Scientist: The target is the molybdopterin synthase sulfur carrier subunit from Herpetosiphon, and the binder is an antibody Fv.

Target: MIISIRLFAGLREALNQSSLNLDVAETATVGTALAQLAELHPKLPLTGLAYAINRQYVTLEATLQPNDELALIPPVSGG

Starting antibody: VH: EVTLKESGPALVKPTQTLTLTCTFSGFPLWTIPVRVGWIRQPPGKALEWLANIYYDDSKYYNPSLKNRLTISKDTSKNQVVLTMTNMDPVDTATYYCARRKGAGRGVWGQGTMVTVSS VL: DIQMTQSPSSLSASVGDRVTITCLASEDISSGLAWYQQKPGKAPKLLIYAASDLQSGVPSRFSGSGSGTDYTLTISSLQPEDFATYYCQQYRNLPYTFGGGTKVEIK

The two are predicted to dock like this:
């Protein structure tokens, strides 16, 4: 199934794009999507992120559905 | 050091179900990001990807074979198991398991030859 | 499915030669490409991942380059242990697919 990944801040700059599509398993979680993304882009800084599916915050264990939008949200420094 | 070893029958009759086991040593299997896959190579032919399983139990199958394949893991035994139903002589190949942990940590087993013949 | 066209299918070379192998994807794979070395009777060994990143323990004479659909494996100075068959593999889109291989033989 295809999902859309939204990239922000340093992630967007690292790939010079605001989004990309990823073909994932029908049982895939956010964690597996990140594992696939790390295999494709080994230098991408994927640690310490917050995650949202369709603008709702989720954990790595959340399951993905076809055409979901997964946002990868880097931490905001400071307080 | 990381090692993988495939095990299973060397000879299978047509229509039977093949069960292959990949056993890992030298590391904890299910650290993030870890995936294990199965790949086959018919004699003298190109490699063909079969299936992957990730640490979170996400499973990926080659669509041309997905109705015949089941991949599973047993964390306590450090094993990954592939089952392939309705074997045919064209499925004769060397079967490999392979592990990738993050970028660049790819390791393959030595392979096991499976012959499908009456 | 993404087709991987690998060329040449075979080549003959001498120790010390510079060897170049190419891999053409039927659509953009955005550097989701690996190179493998396989010797007779042995499992494939990962050399290069993400098109250009060298796997740990692989000699620096191996290098990968390319982007989009066009990718290249280069051996800068061929050694006796480098006579093998080389495969590219894309892992950008399912199903993951391999090239047909390039057999590098001693001249």
């Amino acid at each position: 199934m295809i999902i859309s990944i939204r990239l922000f801040a340093g992630l967007r700059e690292a790939l010079n794009q605001s989004s990309l599509n990823l073909d994932v398993a029908e049982t895939a979680t956010v964690g597996t999507a990140l594992a696939q993304l790390a295999e494709l882009h080994p230098k991408l800084p994927l640690t310490g992120l917050a995650y949202a599916i369709n603008r709702q915050y989720v954990t790595l264990e959340a399951t993905l559905q076809p055409n979901d939008e997964l946002a990868l949200i880097p931490p905001v420094s400071g307080g | 050091e990381v090692t993988l070893k495939e095990s299973g029958p060397a000879l299978v009759k047509p229509t039977q179900t093949l069960t292959l086991t990949c056993t890992f040593s030298g590391f904890p299997l299910w650290t993030i990001p870890v995936r294990v896959g199965w790949i086959r190579q018919p004699p003298g032919k190109a490699l063909e990807w079969l299936a992957n399983i990730y640490y979170d139990d996400s499973k990926y199958y080659n669509p041309s074979l997905k109705n015949r394949l089941t991949i599973s893991k047993d964390t306590s035994k450090n094993q990954v198991v592939l089952t392939m139903t309705n074997m045919d002589p064209v499925d004769t190949a060397t079967y490999y398991c392979a592990r990738r942990k993050g970028a660049g940590r790819g390791v393959w087993g030595q392979g096991t030859m499976v012959t499908v013949s009456s | 499915d993404i087709q991987m066209t690998q060329s040449p299918s075979s080549l003959s070379a001498s120790v010390g030669d510079r060897v170049t192998i190419t891999c053409l994807a039927s659509e953009d794979i955005s550097s989701g490409l690996a190179w493998y070395q396989q010797k007779p009777g042995k499992a494939p060994k990962l050399l290069i991942y993400a098109a250009s990143d060298l796997q740990s323990g692989v000699p620096s004479r191996f290098s990968g380059s390319g982007s989009g659909t066009d990718y290249t494996l280069t051996i800068s100075s061929l050694q006796p242990e480098d006579f093998a068959t080389y495969y590219c593999q894309q892992y950008r889109n399912l199903p993951y697919t391999f090239g047909g291989g390039t057999k590098v033989e001693i001249k």

Where is the site?

Colleague: It covers the target's Leu20–Val24 strand, Gly31–Leu40 helix and adjoining loops. Numbering is sequential along each chain, not an antibody scheme. All structures and effects on binding are computational judgments, not measurements.

Scientist: With the starting antibody as parent, what about heavy-chain Asp57Tyr with light-chain Asp53Ser?

Colleague: Heavy-chain Asp57 has no consistent contact, while light-chain Asp53 forms a salt bridge with target Lys43. Predicted binding is greatly reduced. No reliable pose emerges; losing the charge pair may contribute, but either mutation could be responsible.

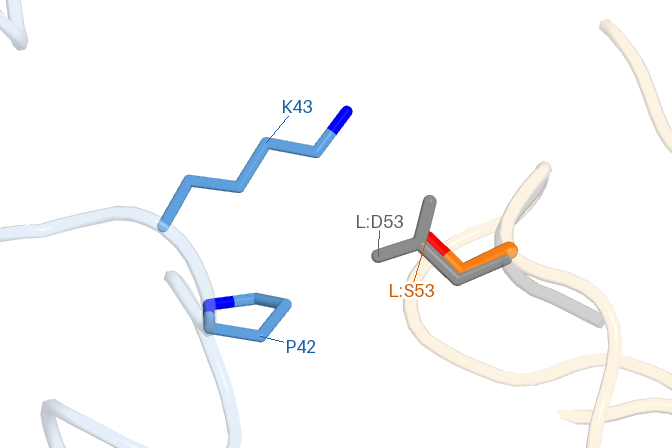
Light-chain Asp53Ser overlaid on the parent's pose, with the old side chain gray, the new orange, and target Pro42 and Lys43 blue. These views use one predicted model apiece and draw its polar contacts as dashes; the discussion ignores those that don't recur across predictions.

Scientist: And heavy-chain Arg35His/Arg100Tyr?

Colleague: Arg35 makes a salt bridge with target Glu39, which Arg100 grazes. The pair is predicted to weaken binding sharply. The mutant cannot be placed confidently, plausibly because two positive charges vanish beside that carboxylate.

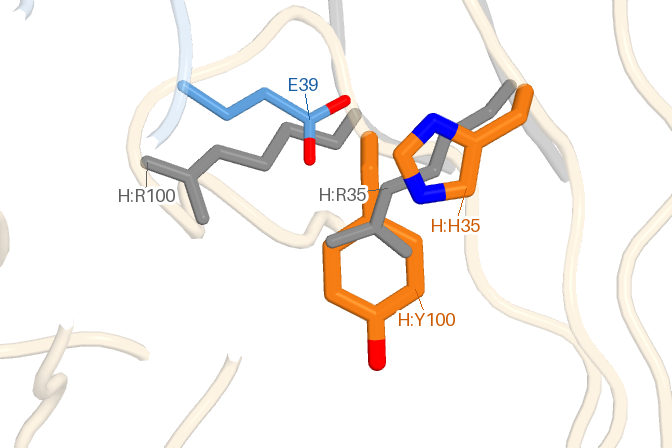
Heavy-chain Arg35His/Arg100Tyr overlaid on the parent's pose beside target Glu39.

Scientist: What about heavy-chain Tyr54Ile/Asp56Ser with light-chain Tyr96Gln?

Colleague: Tyr54 rests against target Thr32 and Ala35 and hydrogen-bonds to Glu39. Asp56 hydrogen-bonds to target Thr29 and Thr32, and Tyr96 brushes target Gln36. The combination is predicted to be strongly deleterious. Its geometry is uncertain, though shorter heavy-chain side chains may miss those partners.

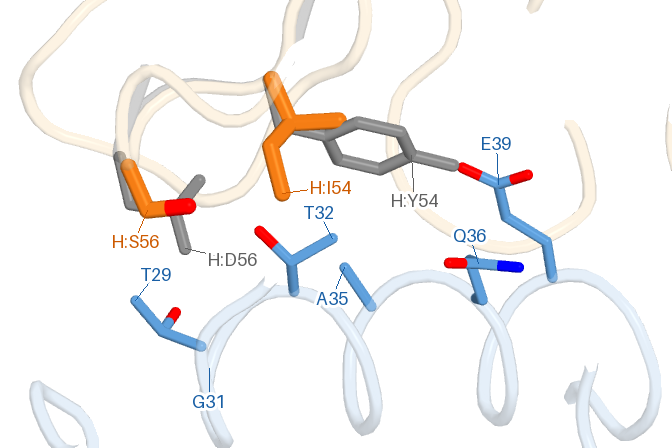
Heavy-chain Tyr54Ile/Asp56Ser overlaid on the parent's pose near target Thr29, Thr32, Ala35 and Glu39.

Scientist: What does heavy-chain Tyr60Arg do?

Colleague: Tyr60 lies against target Val24, Ala25, Thr32 and Gln36, hydrogen-bonding to Gln36 and Ala25's backbone. The mutation is predicted to strengthen binding, so this becomes the parent. Arginine forms a salt bridge with target Asp23 and a hydrogen bond to Val24's backbone. These probably outweigh the hydrogen bonds that heavy-chain Tyr54 and Ser58 lose.

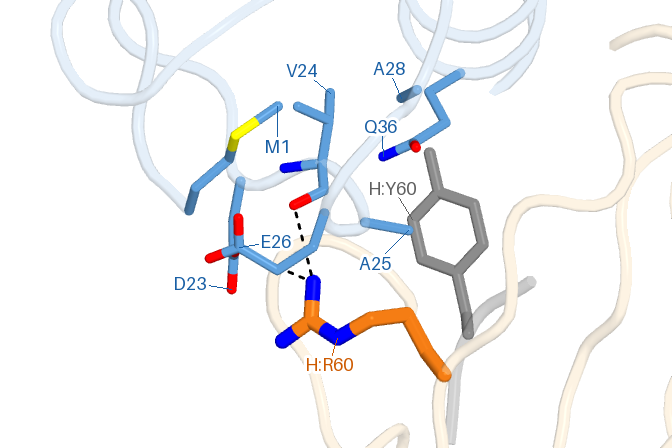
Heavy-chain Tyr60Arg near target Asp23, Val24, Ala25 and Gln36.

Scientist: And heavy-chain Tyr55Phe/Ser58Phe with light-chain Gly32Val?

Colleague: Tyr55 contacts target Gly31 and Thr32, hydrogen-bonding to the latter's backbone. Ser58 meets target Ala28, and Gly32 skims target Leu40. This set is predicted to destabilize the complex severely. Without a dependable pose, the lost hydroxyls and added bulk are all suspects.

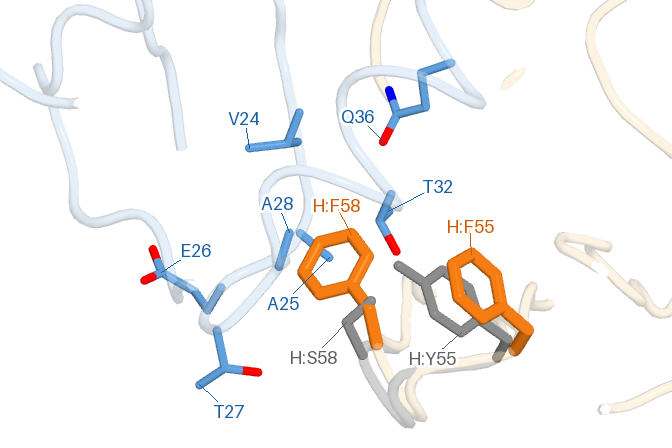
Heavy-chain Tyr55Phe/Ser58Phe overlaid on the parent's pose near target Ala28 and Thr32.

Scientist: How about heavy-chain Ser58Leu alone?

Colleague: Replacing that serine beside target Ala28 is predicted to weaken binding greatly. No clear arrangement results, suggesting that leucine is too bulky beside this target loop.

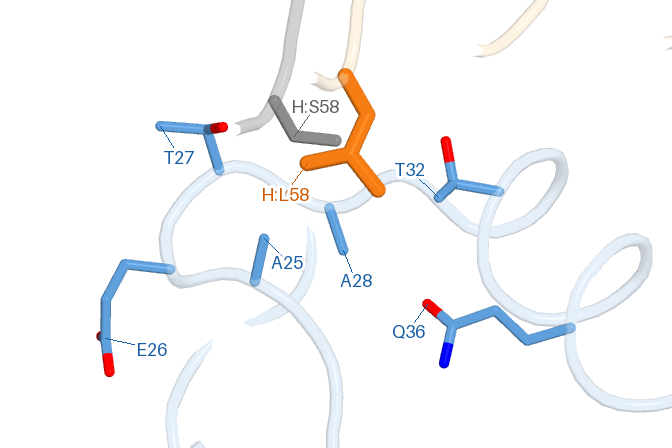
Heavy-chain Ser58Leu near target Ala25 through Ala28 and Thr32.

Scientist: And heavy-chain Ser58Asp/Arg60Tyr with light-chain Tyr96Gly?

Colleague: Ser58 meets target Ala28, Arg60 pairs with target Asp23, and Tyr96 now lacks a steady partner. Predicted binding is sharply reduced. The pose is unresolved, but adding negative charge and removing positive charge near target Asp23 and Glu26 could be unfavorable.

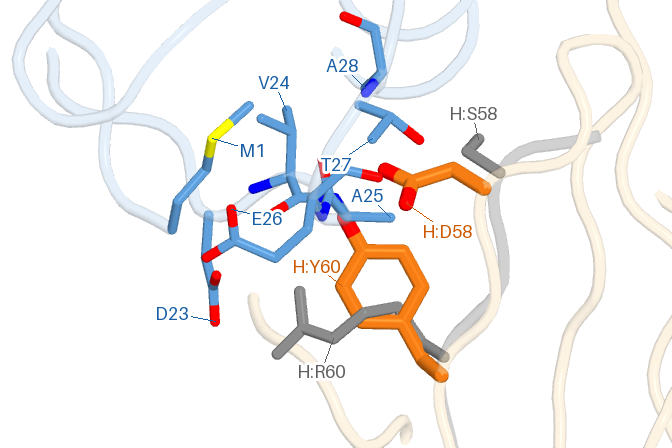
Heavy-chain Ser58Asp/Arg60Tyr overlaid on the parent's pose near target Asp23 through Ala28.

Scientist: What about heavy-chain Tyr55Gln/Arg100Tyr with light-chain Tyr91Arg?

Colleague: Tyr55 contacts target Gly31 and Thr32, and Arg100 leans on target Glu39. Tyr91 covers target Glu39 and Leu40, hydrogen-bonding to Glu39's backbone. The mutant is predicted to be highly deleterious. It has no trustworthy pose; losing aromatic packing at both ends of the helix is one possible cause.

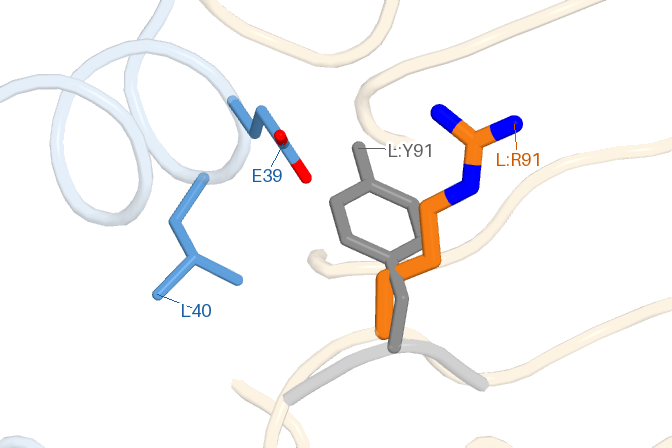
Light-chain Tyr91Arg overlaid on the parent's pose beside target Glu39 and Leu40.

Scientist: And light-chain Asn93Tyr/Leu94Ile?

Colleague: Both original residues only graze target Asp23. Predicted binding is greatly improved, making this the parent. Tyr93 now lies against that aspartate, Ile94 still grazes it, and light-chain Asp53 gains contact with target Pro42. The broad ring may cover the strand better, although neither mutation is tested alone.

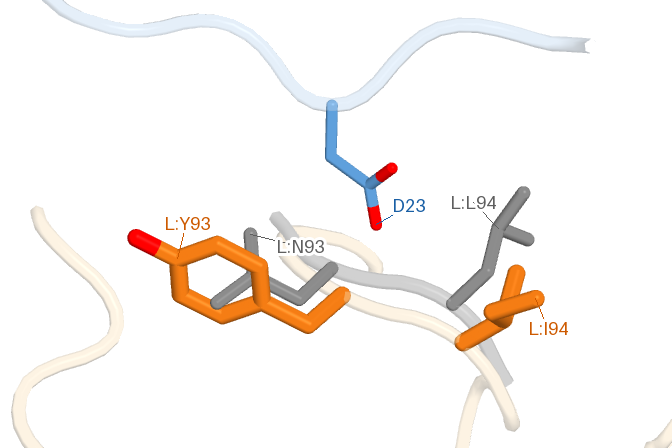
Light-chain Asn93Tyr/Leu94Ile beside target Asp23.

Scientist: What does light-chain Arg92Thr do?

Colleague: Arg92 hydrogen-bonds to target Asn21's backbone and contacts Leu40. The mutation is predicted to be roughly neutral, so the parent stays. Threonine only brushes target Asp23 and Leu40, while heavy-chain Arg60 gains a hydrogen bond to target Val24's backbone, perhaps compensating.

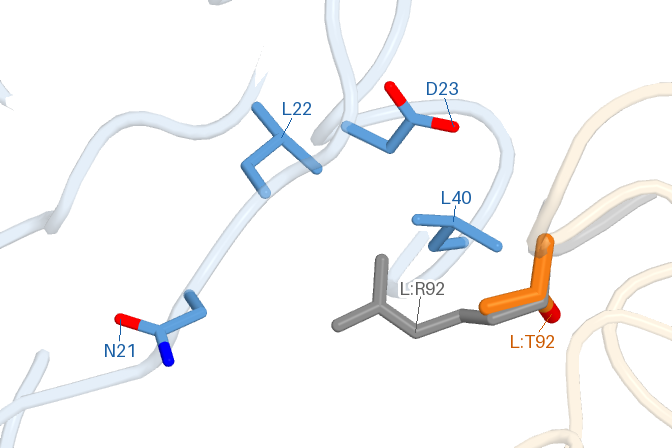
Light-chain Arg92Thr near target Asn21, Asp23 and Leu40.

Scientist: And heavy-chain Ser58Leu in this parent?

Colleague: Here serine lightly touches target Ala25 through Ala28 and Thr32. Leucine is again predicted to destabilize the complex severely. No convincing pose appears, consistent with crowding.

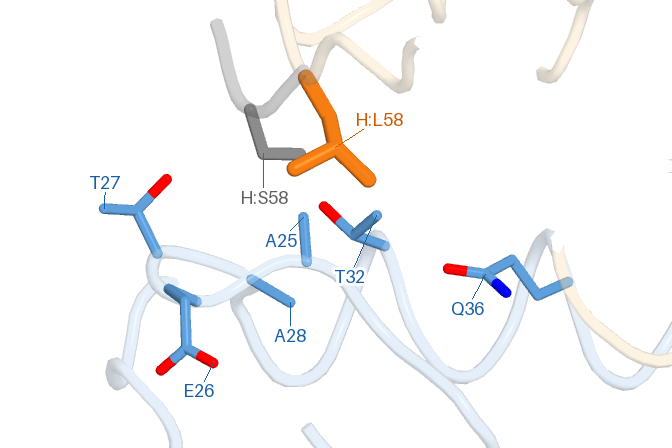
Heavy-chain Ser58Leu beside target Ala25 through Ala28, Thr32 and Gln36.

Scientist: How about heavy-chain Arg60Val?

Colleague: Arg60 runs along target Asp23, Val24 and Ala25, engaging both Asp23's charge and its backbone. Valine is predicted to weaken binding. It reaches only target Ala25, and new helix contacts from heavy-chain Tyr54 and Ser58 apparently fail to offset the losses.

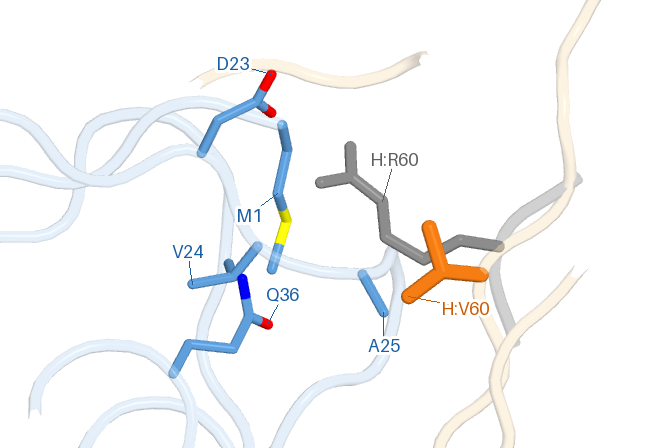
Heavy-chain Arg60Val near target Asp23, Val24 and Ala25.

Scientist: And heavy-chain Arg60Leu/Ala103Ser with light-chain Asp53Ser?

Colleague: Arg60 pairs with target Asp23 and Asp53 with target Lys43, while Ala103 and Asp53 both contact target Pro42. Predicted binding is reduced. Leu60 retains only target Ala25; Ser103 keeps target Pro42, which Ser53 merely skims. Both salt bridges disappear, as does one between heavy-chain Arg100 and target Glu39, together a likely cause.

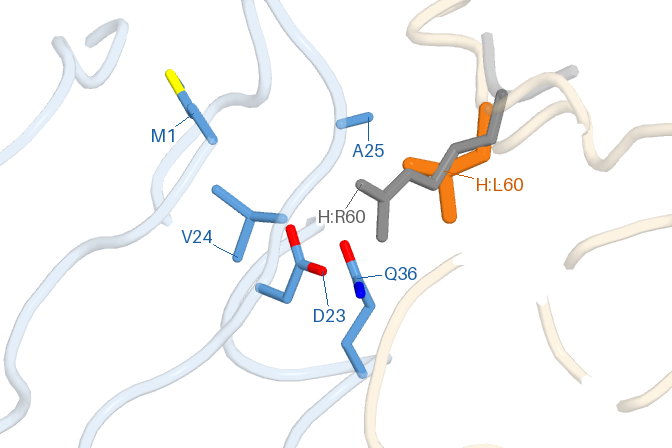
Heavy-chain Arg60Leu near target Asp23, Val24 and Ala25.

Scientist: What about heavy-chain Asp56Phe with light-chain Tyr91Asn?

Colleague: Asp56 hydrogen-bonds to target Thr29 and Thr32, and Tyr91 holds target Glu39 and Leu40. The pair is predicted to be strongly deleterious. Its placement is uncertain, but phenylalanine cannot replace those hydrogen bonds and asparagine offers less packing surface, so either may hurt.

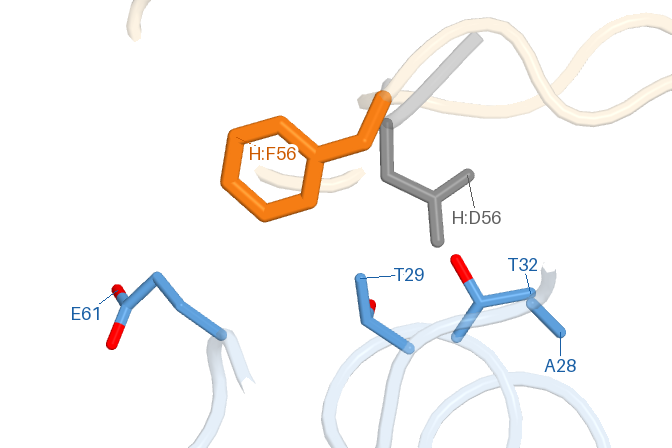
Heavy-chain Asp56Phe overlaid on the parent's pose near target Thr29 and Thr32.

Scientist: And heavy-chain Ile32Phe/Ser58Ala/Arg60Ser?

Colleague: Ile32 has no consistent contact, Ser58 skims the target's Ala25–Ala28 loop and Thr32, and Arg60 pairs with target Asp23. The combination is predicted to be beneficial and becomes the parent. Phe32 reaches target Leu34 and Ala35, Ala58 meets target Thr32, and Ser60 keeps only target Ala25. Heavy-chain Tyr54 gains contact with target Ala25 and Ala35. Added nonpolar packing may outweigh the lost salt bridge, but no single mutation can be credited.

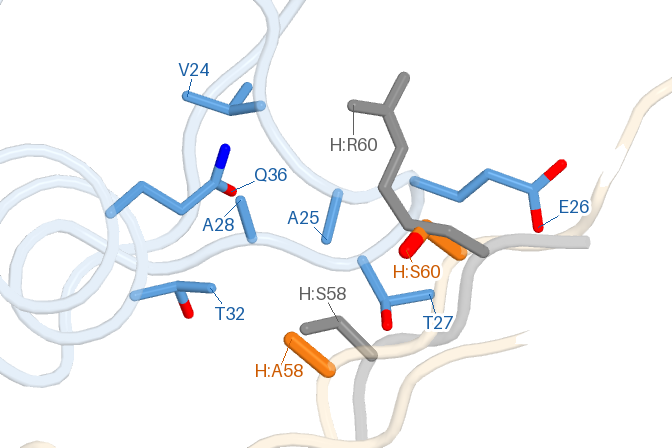
Heavy-chain Ser58Ala/Arg60Ser near target Ala25, Ala28 and Thr32.

Scientist: Which design is best overall?

Colleague: That one, carrying heavy-chain Ile32Phe/Ser58Ala/Tyr60Ser and light-chain Asn93Tyr/Leu94Ile relative to the start. Its predicted binding is greatly improved over the starting antibody's.

Final antibody: VH: EVTLKESGPALVKPTQTLTLTCTFSGFPLWTFPVRVGWIRQPPGKALEWLANIYYDDAKSYNPSLKNRLTISKDTSKNQVVLTMTNMDPVDTATYYCARRKGAGRGVWGQGTMVTVSS VL: DIQMTQSPSSLSASVGDRVTITCLASEDISSGLAWYQQKPGKAPKLLIYAASDLQSGVPSRFSGSGSGTDYTLTISSLQPEDFATYYCQQYRYIPYTFGGGTKVEIK

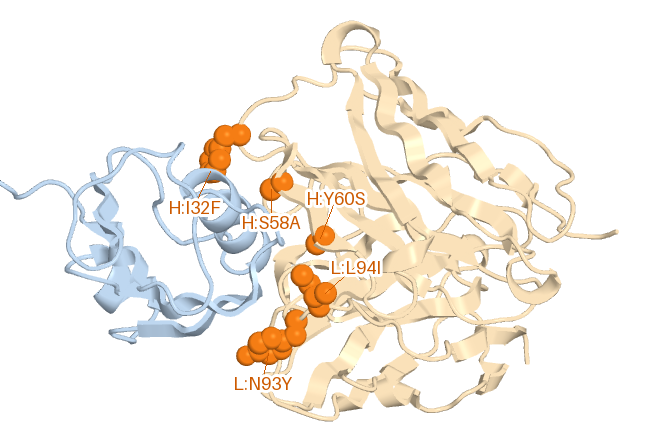
The final complex, with the target pale blue, the antibody pale orange and side chains differing from the start as orange spheres.

Scientist: So what does this target want from a binder?

Colleague: The predictions favor aromatic packing along its helix, from heavy-chain Phe32, Tyr54 and Tyr55 and light-chain Tyr91, with light-chain Tyr93 and Ile94 against target Asp23. They also favor keeping positive heavy-chain Arg35 opposite target Glu39, and heavy-chain Asp56 accepting hydrogen bonds from target Thr29 and Thr32. These preferences rest on modelled contacts and combined mutations.

Single mutations suggest keeping heavy-chain position 58 small, while light-chain position 92 tolerates threonine. At heavy-chain position 60, arginine is favored over tyrosine or valine, though serine works alongside Phe32 and Ala58. The predictions argue against bulk beside the target's Ala25–Ala28 loop, and against giving up salt bridges without enough new packing in return.